# Fitting a nanobody to the charged helices of a Crp/Fnr regulator

How does a binder settle onto a surface where charged and greasy side chains sit side by side? This largely helical site on a bacterial Crp/Fnr family transcriptional regulator mixes arginines and carboxylates with aromatic rings and aliphatic groups. Covering it means displacing water from all of them.

The target sequence: MPPNPSPEPPDHETDRSPQRPFLSPQEREAINRGRWFAALTPSLRHDIFRLGRVTRYTHGQLIVEQGELAQDWFSCASGAIRFRRTTPSGKQVTLAYVEPGIWVGEAEVLHRGPNTYDAHAHGPTTVLSVAEGVFRQLLRQHPEFGEALLTLQARRMRYLYWMMEDMATLPLRARLAKQLLHVLRRFGERAAVPGQRGPIGLSLVQDELAQLLGGSRQRINVELKWMEREGIIGIHQRNIVVYQQDQLEALAQQEGPDGRS

The starting nanobody (VHH): QWQLVESGGGLVQAGGSLRLSCTASGFRVRVYIMAWYRQTAGNEREWVAFINSRGRIEYAKSVKGRFTISRDNAKNTVYLQMNSLKPEDTAVYYCATIDPYDPLNEDDHWGQGTPVTVSS

Backbone model:
Amino acid sequence: MPPNPSPEPPDHETDRSPQRPFLSPQEREAINRGRWFAALTPSLRHDIFRLGRVTRYTHGQLIVEQGELAQDWFSCASGAIRFRRTTPSGKQVTLAYVEPGIWVGEAEVLHRGPNTYDAHAHGPTTVLSVAEGVFRQLLRQHPEFGEALLTLQARRMRYLYWMMEDMATLPLRARLAKQLLHVLRRFGERAAVPGQRGPIGLSLVQDELAQLLGGSRQRINVELKWMEREGIIGIHQRNIVVYQQDQLEALAQQEGPDGRS
Amino acid sequence: QWQLVESGGGLVQAGGSLRLSCTASGFRVRVYIMAWYRQTAGNEREWVAFINSRGRIEYAKSVKGRFTISRDNAKNTVYLQMNSLKPEDTAVYYCATIDPYDPLNEDDHWGQGTPVTVSS
């Protein structure tokens, strides 16, 4: 069962009308709160809203299909977008959940190649999309847009390099601890006891970690059981509860081959 | 729940020194990339330095040799020692926590900033 980071479902049931081609005030505000988007010029932001298309999805609906030609630059306005990749063995791995205000798809549109991921709605989800032709029109009409996109891509590439450095240099137990902390922060529910975090779907954590760590699910399961025996986590009905976040953080600091933490 | 609180900013003459502090609560600074950024009026925030969980340090070219980032894990605090300050170092300095494991989202946490003014 995957982690459930989505907002409370009852709050957005009133915006399910298929005849509403415009963002609600809340959806518009969510996009405006994205830090990258908010730094764009007012005229560019206005044109993105004006020329974009709004689509509303129910849980699990396909937004983008892996292998198809990329056609849209898009943002989540409400709900969340689940990015998944199918491996050559046919297994699916969740790469990310895209939150409201975050823009994606520009790399694929610029490259004019196939999508490298599937994207599905996670809960009721609203998407603001900019078709490739409009995207390129915006590039021509707003000289600052290209630089803004380069800044976004540079940040994302830098984060990827930092993640790859950690993955190459930390021992498995430390990498697992860091990944659990990441998943907990993004998807965990607050536990009633101070210092504890809510459940994380065990099967999603194993799939995600196996893909990222280059290890077997068996090796990852051995480490999870060890953490459970030590009282750091609990595994109950395919959910992980972190009992001792401070101890999980200490594991994340364990020395790797180069002796650094 | 996560908080970052910067301190140590102020007015200083060119050639002088300041030490900025950033104290974290809700998480341990040793686990994440910790970074300093700065912002002048009308400009985007500019990266200054970072220290990662393994102690690897990098600096922006404009400050290398003059600024030193360090971390005190027992105090859950990151420092920026700024020496040989120049008027162009005038900015609001921000401490940030960066989790690189989700590069698509804006998965960073920021303090409110501490202003530094370097008079000529």
């Amino acid at each position: 069962m995957p982690p459930n980071p989505s907002p409370e479902p009852p709050d957005h049931e009133t915006d399910r009308s298929p005849q509403r081609p415009f963002l609600s005030p809340q959806e518009r505000e969510a996009i405006n709160r994205g830090r990258w988007f908010a730094a764009l010029t007012p005229s560019l932001r206005h044109d993105i809203f004006r020329l974009g298309r709004v689509t509303r999805y129910t849980h699990g609906q396909l937004i983008v299909e892996q292998g198809e030609l990329a056609q849209d630059w898009f943002s989540c306005a409400s709900g969340a977008i689940r990015f998944r990749r199918t491996t050559p063995s046919g297994k699916q791995v969740t790469l990310a959940y895209v939150e409201p205000g975050i823009w994606v798809g520009e790399a694929e549109v610029l490259h004019r190649g196939p999508n490298t991921y599937d994207a599905h709605a996670h809960g009721p989800t609203t998407v603001l999309s900019v078709a490739e032709g409009v995207f390129r029109q915006l590039l021509r009409q707003h000289p600052e847009f290209g630089e803004a996109l380069l800044t976004l891509q540079a940040r994302r590439m830098r984060y990827l390099y930092w993640m790859m450095e950690d993955m190459a240099t930390l021992p498995l137990r430390a990498r697992l601890a860091k990944q659990l902390l990441h998943v907990l922060r993004r998807f965990g529910e607050r536990a009633a006891v101070p210092g504890q975090r809510g459940p994380i779907g065990l099967s999603l954590v194993q799939d995600e970690l196996a893909q990222l760590l280059g290890g077997s699910r068996q090796r990852i399961n051995v480490e999870l059981k060890w953490m459970e025996r030590e009282g750091i986590i609990g595994i109950h009905q395919r959910n992980i509860v972190v009992y001792q976040q401070d101890q999980l953080e200490a594991l994340a600091q364990q020395e790797g081959p180069d002796g650094r933490s | 729940q996560w908080q970052l609180v910067e301190s140590g900013g102020g007015l200083v003459q060119a050639g002088g020194s300041l030490r900025l502090s950033c104290t974290a609560s809700g998480f341990r600074v040793r686990v994440y990339i910790m970074a300093w950024y700065r912002q002048t009026a009308g400009n985007e925030r500019e990266w200054v330095a970072f220290i990662n969980s393994r102690g690897r340090i990098e600096y922006a070219k404009s400050v290398k040799g003059r600024f030193t980032i360090s971390r005190d894990n027992a105090k859950n605090t990151v420092y920026l020692q700024m020496n040989s300050l120049k008027p162009e170092d005038t900015a609001v300095y921000y401490c940030a926590t960066i989790d690189p494991y989700d590069p698509l989202n804006e998965d960073d946490h920021w303090g409110q900033g501490t202003p530094v003014t370097v008079s000529s």

All structures and binding outcomes here are computed predictions, and none has been measured in an experiment. Residues are numbered sequentially along each chain, without an antibody numbering scheme. Each candidate makes one edit to the best nanobody so far, called the reference, and is compared with it.

## CDR3 and the center of the site

The first candidate carries L104->I in CDR3, and its predicted affinity is higher. Leucine lies against the target's A96 and R156, with a backbone hydrogen bond to R156. Isoleucine keeps the R156 interactions, while the binder's Y101 gains a hydrogen bond to target D166. Branching closer to the backbone may seat the loop more favorably. This becomes the reference.

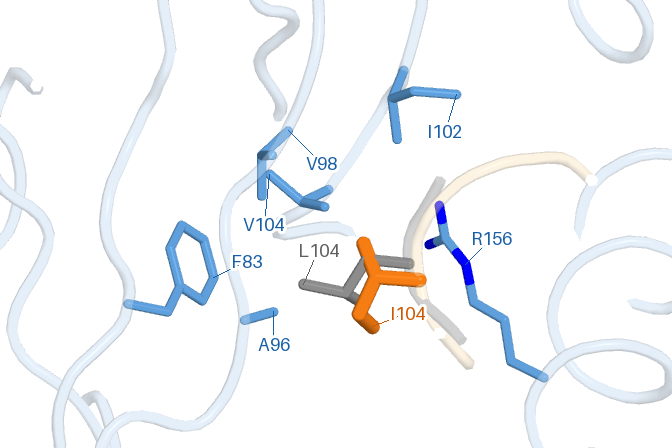
L104->I near target A96, V98 and R156, with the old side chain in gray, the new one in orange and target residues in blue. These views use one predicted model apiece and draw its polar contacts as dashes; the text goes by what most predictions agree on, which may be fewer bonds.

D102->Q, in the same loop, brings a large predicted loss. The aspartate rests against target H182 and forms a salt bridge with target R186. Glutamine is longer and neutral, so losing that charge pair is a plausible cause, but the modelled complex is too uncertain to reveal new contacts.

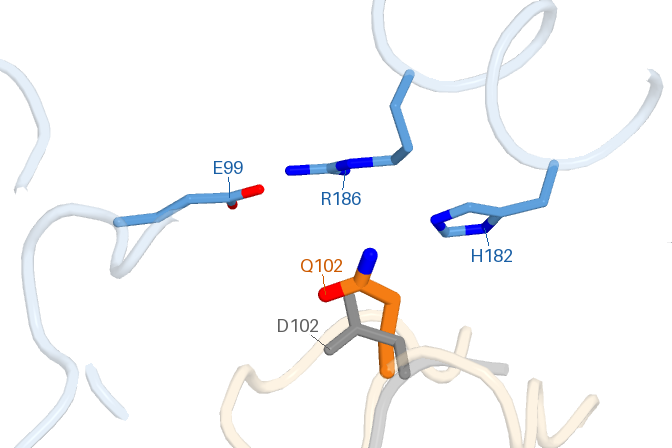
D102->Q beside target E99, H182 and R186.

With D99->R, predicted affinity is lower. This CDR3 aspartate hydrogen-bonds to target H182 and pairs with target R185, whereas arginine finds no lasting partner. A positive side chain probably suits this basic patch poorly, and the bond from binder Y101 to target D166 disappears too.

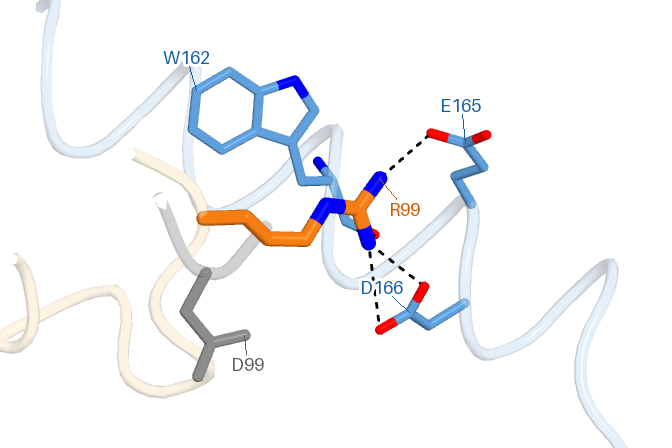
D99->R with target W162, E165 and D166, the old binder overlaid on the new pose.

## Between CDR1 and CDR3

Y32->G in CDR1 gives a predicted loss. The tyrosine only grazes target L181, and glycine makes no consistent contact, so the interface explains little. The ring may help support the nanobody's own loops.

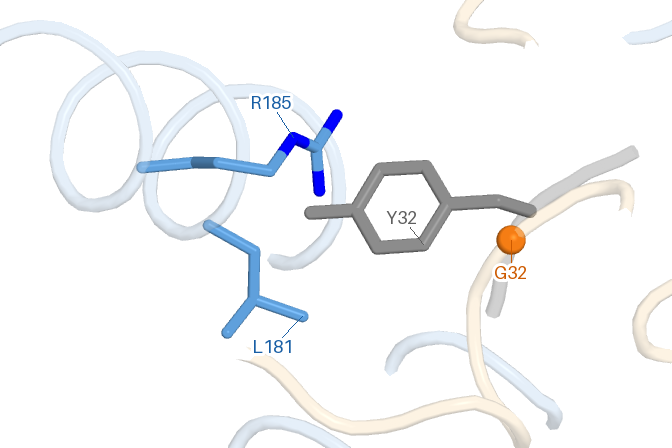
Y32->G near target L181 and R185.

Back in CDR3, I104->Q lowers predicted affinity sharply. Isoleucine offers a nonpolar surface to target R156, and a flexible, polar amide may be a poor substitute. That remains an inference, because this candidate cannot be placed reliably on the target.

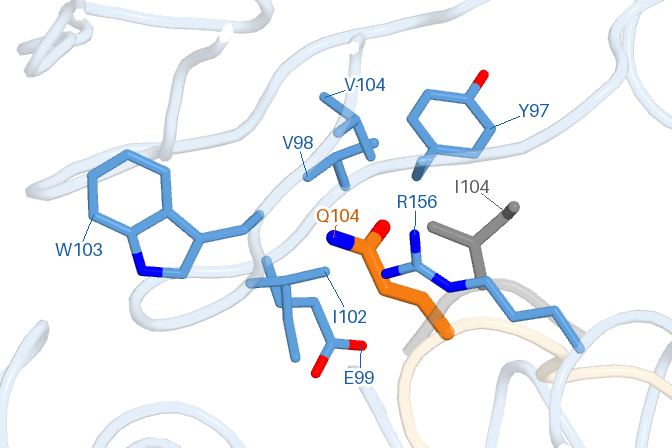
I104->Q overlaid on the earlier design's pose, among target V98, I102, V104 and R156.

The CDR1 edit R30->G produces a predicted gain. Arginine lies along target Q253 and hydrogen-bonds to it, while glycine merely brushes it. These contacts do not explain the gain, though glycine might let the loop relax or remove an unhelpful positive charge. The reference now carries G30 and I104.

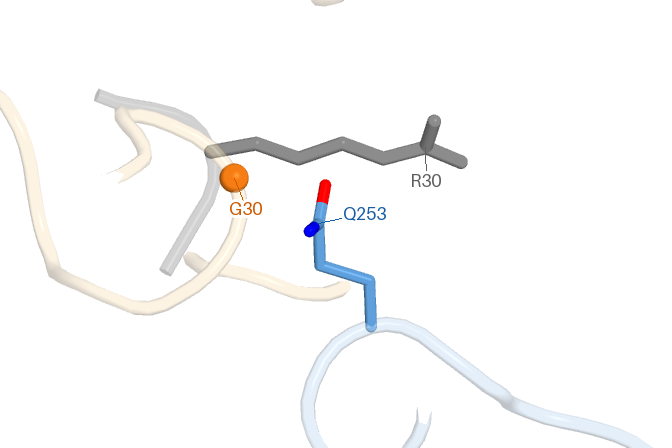
R30->G next to target Q253.

## CDR2, CDR3 and the target's basic helix

S53->D in CDR2 leaves predicted affinity about the same. Serine's hydrogen bond to target K178 becomes a salt bridge, but the new carboxylate also sits near the negative target D166, and binder N52 loses its hydrogen bond to target E165. The benefits and costs appear to cancel, and serine stays.

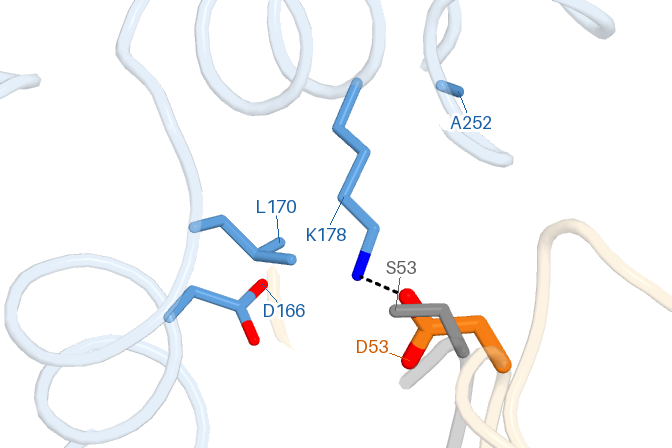
S53->D with target D166, L170 and K178.

For D102->L in CDR3, the predicted loss is large. Leucine still touches target H182 but cannot form the salt bridge to R186, and binder N105 loses a backbone hydrogen bond to target R155. Filling the space seems to be no replacement for supplying the charge.

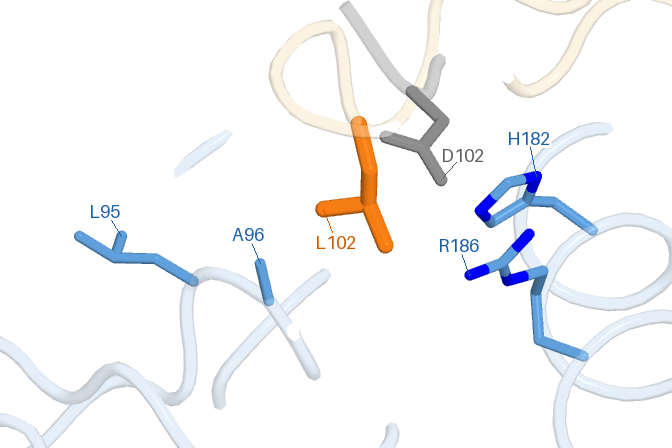
D102->L near target A96, H182 and R186.

D102->N lowers predicted affinity. Asparagine has nearly the shape of aspartate, yet it loses the bridge to target R186 and only skims H182 and nearby target residues. The setback is milder than with glutamine or leucine, suggesting that a short polar shape helps but that the negative charge matters as well.

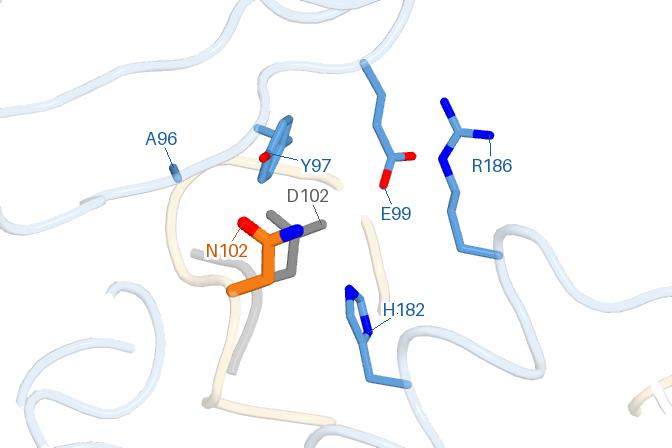
D102->N among target Y97, E99, H182 and R186.

Next comes D99->Y, with much lower predicted affinity. The ring leans on target H182, giving up aspartate's hydrogen bond there and its salt bridge to target R185. Binder Y101 also loses contact with H182, and binder P103 with target Y159, so the bulk probably disturbs the surrounding loop.

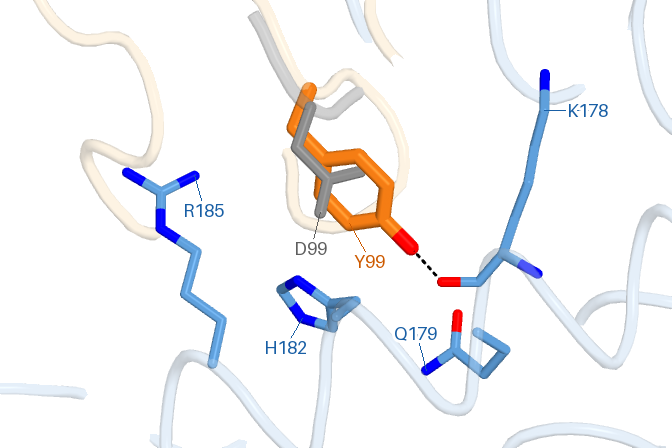
D99->Y beside target K178, H182 and R185.

In CDR2, S53->E results in a predicted loss. Like aspartate, glutamate pairs with target K178, approaches target D166 and costs binder N52 its hydrogen bond. The contacts do not clearly separate the two acids, although the longer one may be harder to accommodate.

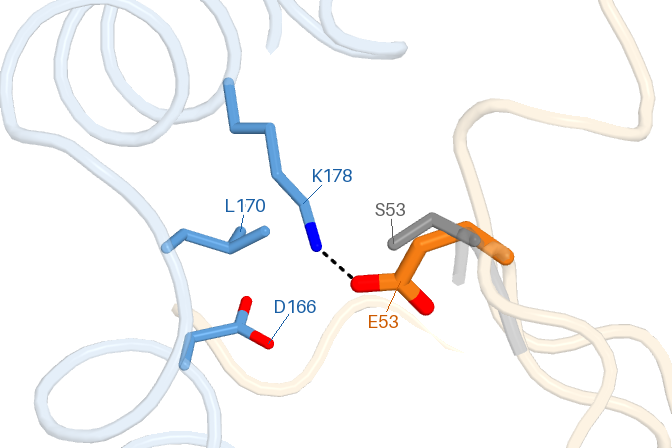
S53->E with target D166, L170 and K178.

## CDR1 and CDR2 at the rim

Predicted affinity falls with R28->L in CDR1. Both side chains lie against target E249. The reference shows no salt bridge there, but arginine may still feel an attraction to the glutamate that leucine cannot.

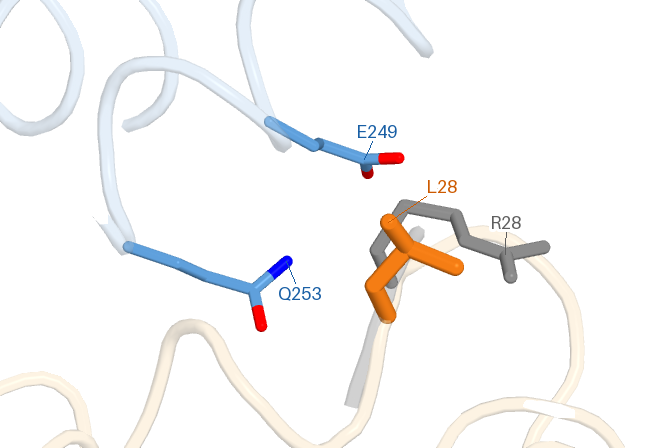
R28->L near target E249 and Q253.

R28->I is a predicted loss too. Isoleucine preserves the contact with target E249 and, as with leucine, binder P100 gains one with target M163. Two differently branched hydrocarbons faring alike suggests that arginine's charge or reach is what counts.

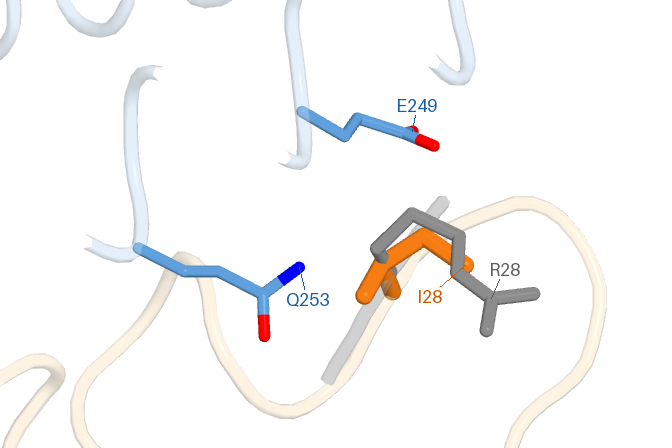
R28->I near target E249 and Q253.

With R54->T in CDR2, predicted affinity is higher. Arginine touches target T169 and L170 and hydrogen-bonds to T169, whereas threonine retains only the L170 contact. Lost contacts cannot themselves explain a gain, but a compact side chain may meet the leucine at less cost in flexibility. T54 joins the reference.

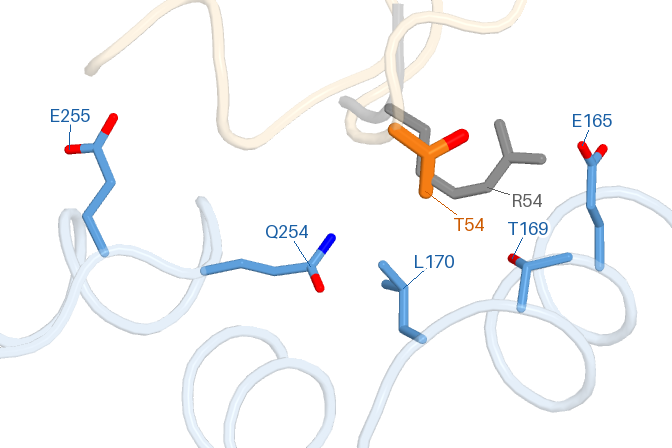
R54->T beside target E165, T169 and L170.

## CDR3 against the helices

Y101->W leaves predicted affinity essentially unchanged. Tyrosine sits among target D166, K178, Q179 and H182. Tryptophan keeps the hydrogen bond to D166 and reaches target M163, M167, R175 and L213, but it leaves H182, and binder S53 loses its bond to K178. The broader contact seems to be an even trade, so tyrosine remains.

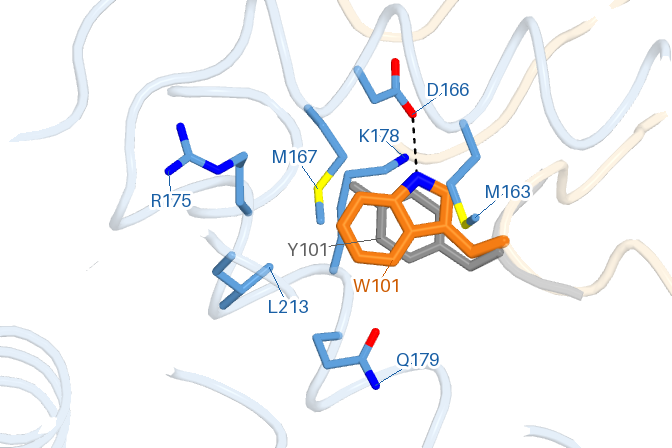
Y101->W among target M163, D166, K178, Q179 and L213.

D99->L causes a large predicted loss. Leucine makes only glancing contact with target Y159 and R185, forfeiting the hydrogen bond to H182 and the salt bridge to R185. Basic, aromatic and aliphatic replacements all fall short, which points to the carboxylate itself.

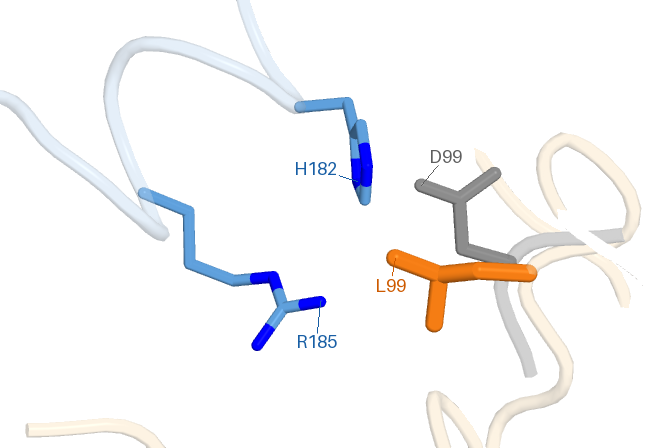
D99->L next to target H182 and R185.

## The whole interface

The best design combines R30->G + R54->T + L104->I. Its predicted affinity is much higher than that of the starting nanobody, and its interface is modelled with confidence.

Its sequence: QWQLVESGGGLVQAGGSLRLSCTASGFRVGVYIMAWYRQTAGNEREWVAFINSTGRIEYAKSVKGRFTISRDNAKNTVYLQMNSLKPEDTAVYYCATIDPYDPINEDDHWGQGTPVTVSS

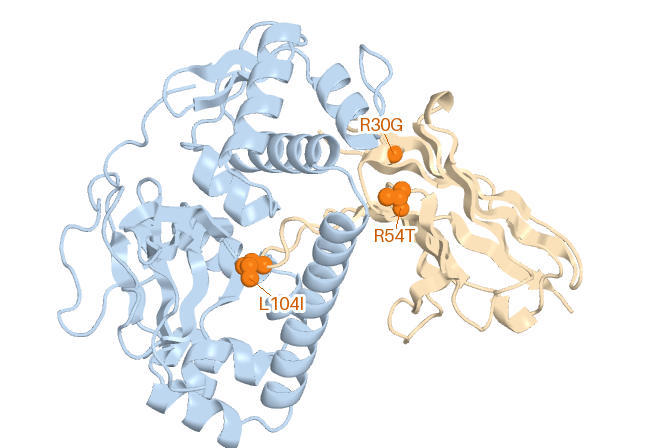
The final complex, with the target in pale blue, the binder in pale orange and the R30->G + R54->T + L104->I positions as orange spheres.

Above all, the predictions favor short acidic side chains in CDR3 facing the target's basic helix: binder D99 against H182 and R185, and binder D102 against H182 and R186. They also favor nonpolar isoleucine at binder position 104, while 101 accepts either tyrosine or tryptophan, each an aromatic that can hydrogen-bond to target D166. The binder's I98, P100 and P103 cover the target's Y159 and W162 patch, and its N105 through D108 add polar links, though no edit tests these positions.

In the other binder loops, the predictions prefer arginine at 28, tyrosine at 32, glycine at 30 and threonine at 54, with serine or aspartate at 53. They argue against removing either the D99 or the D102 charge, and against glutamine at 104, glutamate at 53, glycine at 32 or an aliphatic side chain at 28. Extra contacts alone are a poor guide to predicted affinity here, so the safer course is to preserve the central charge pairs and judge each rim position separately.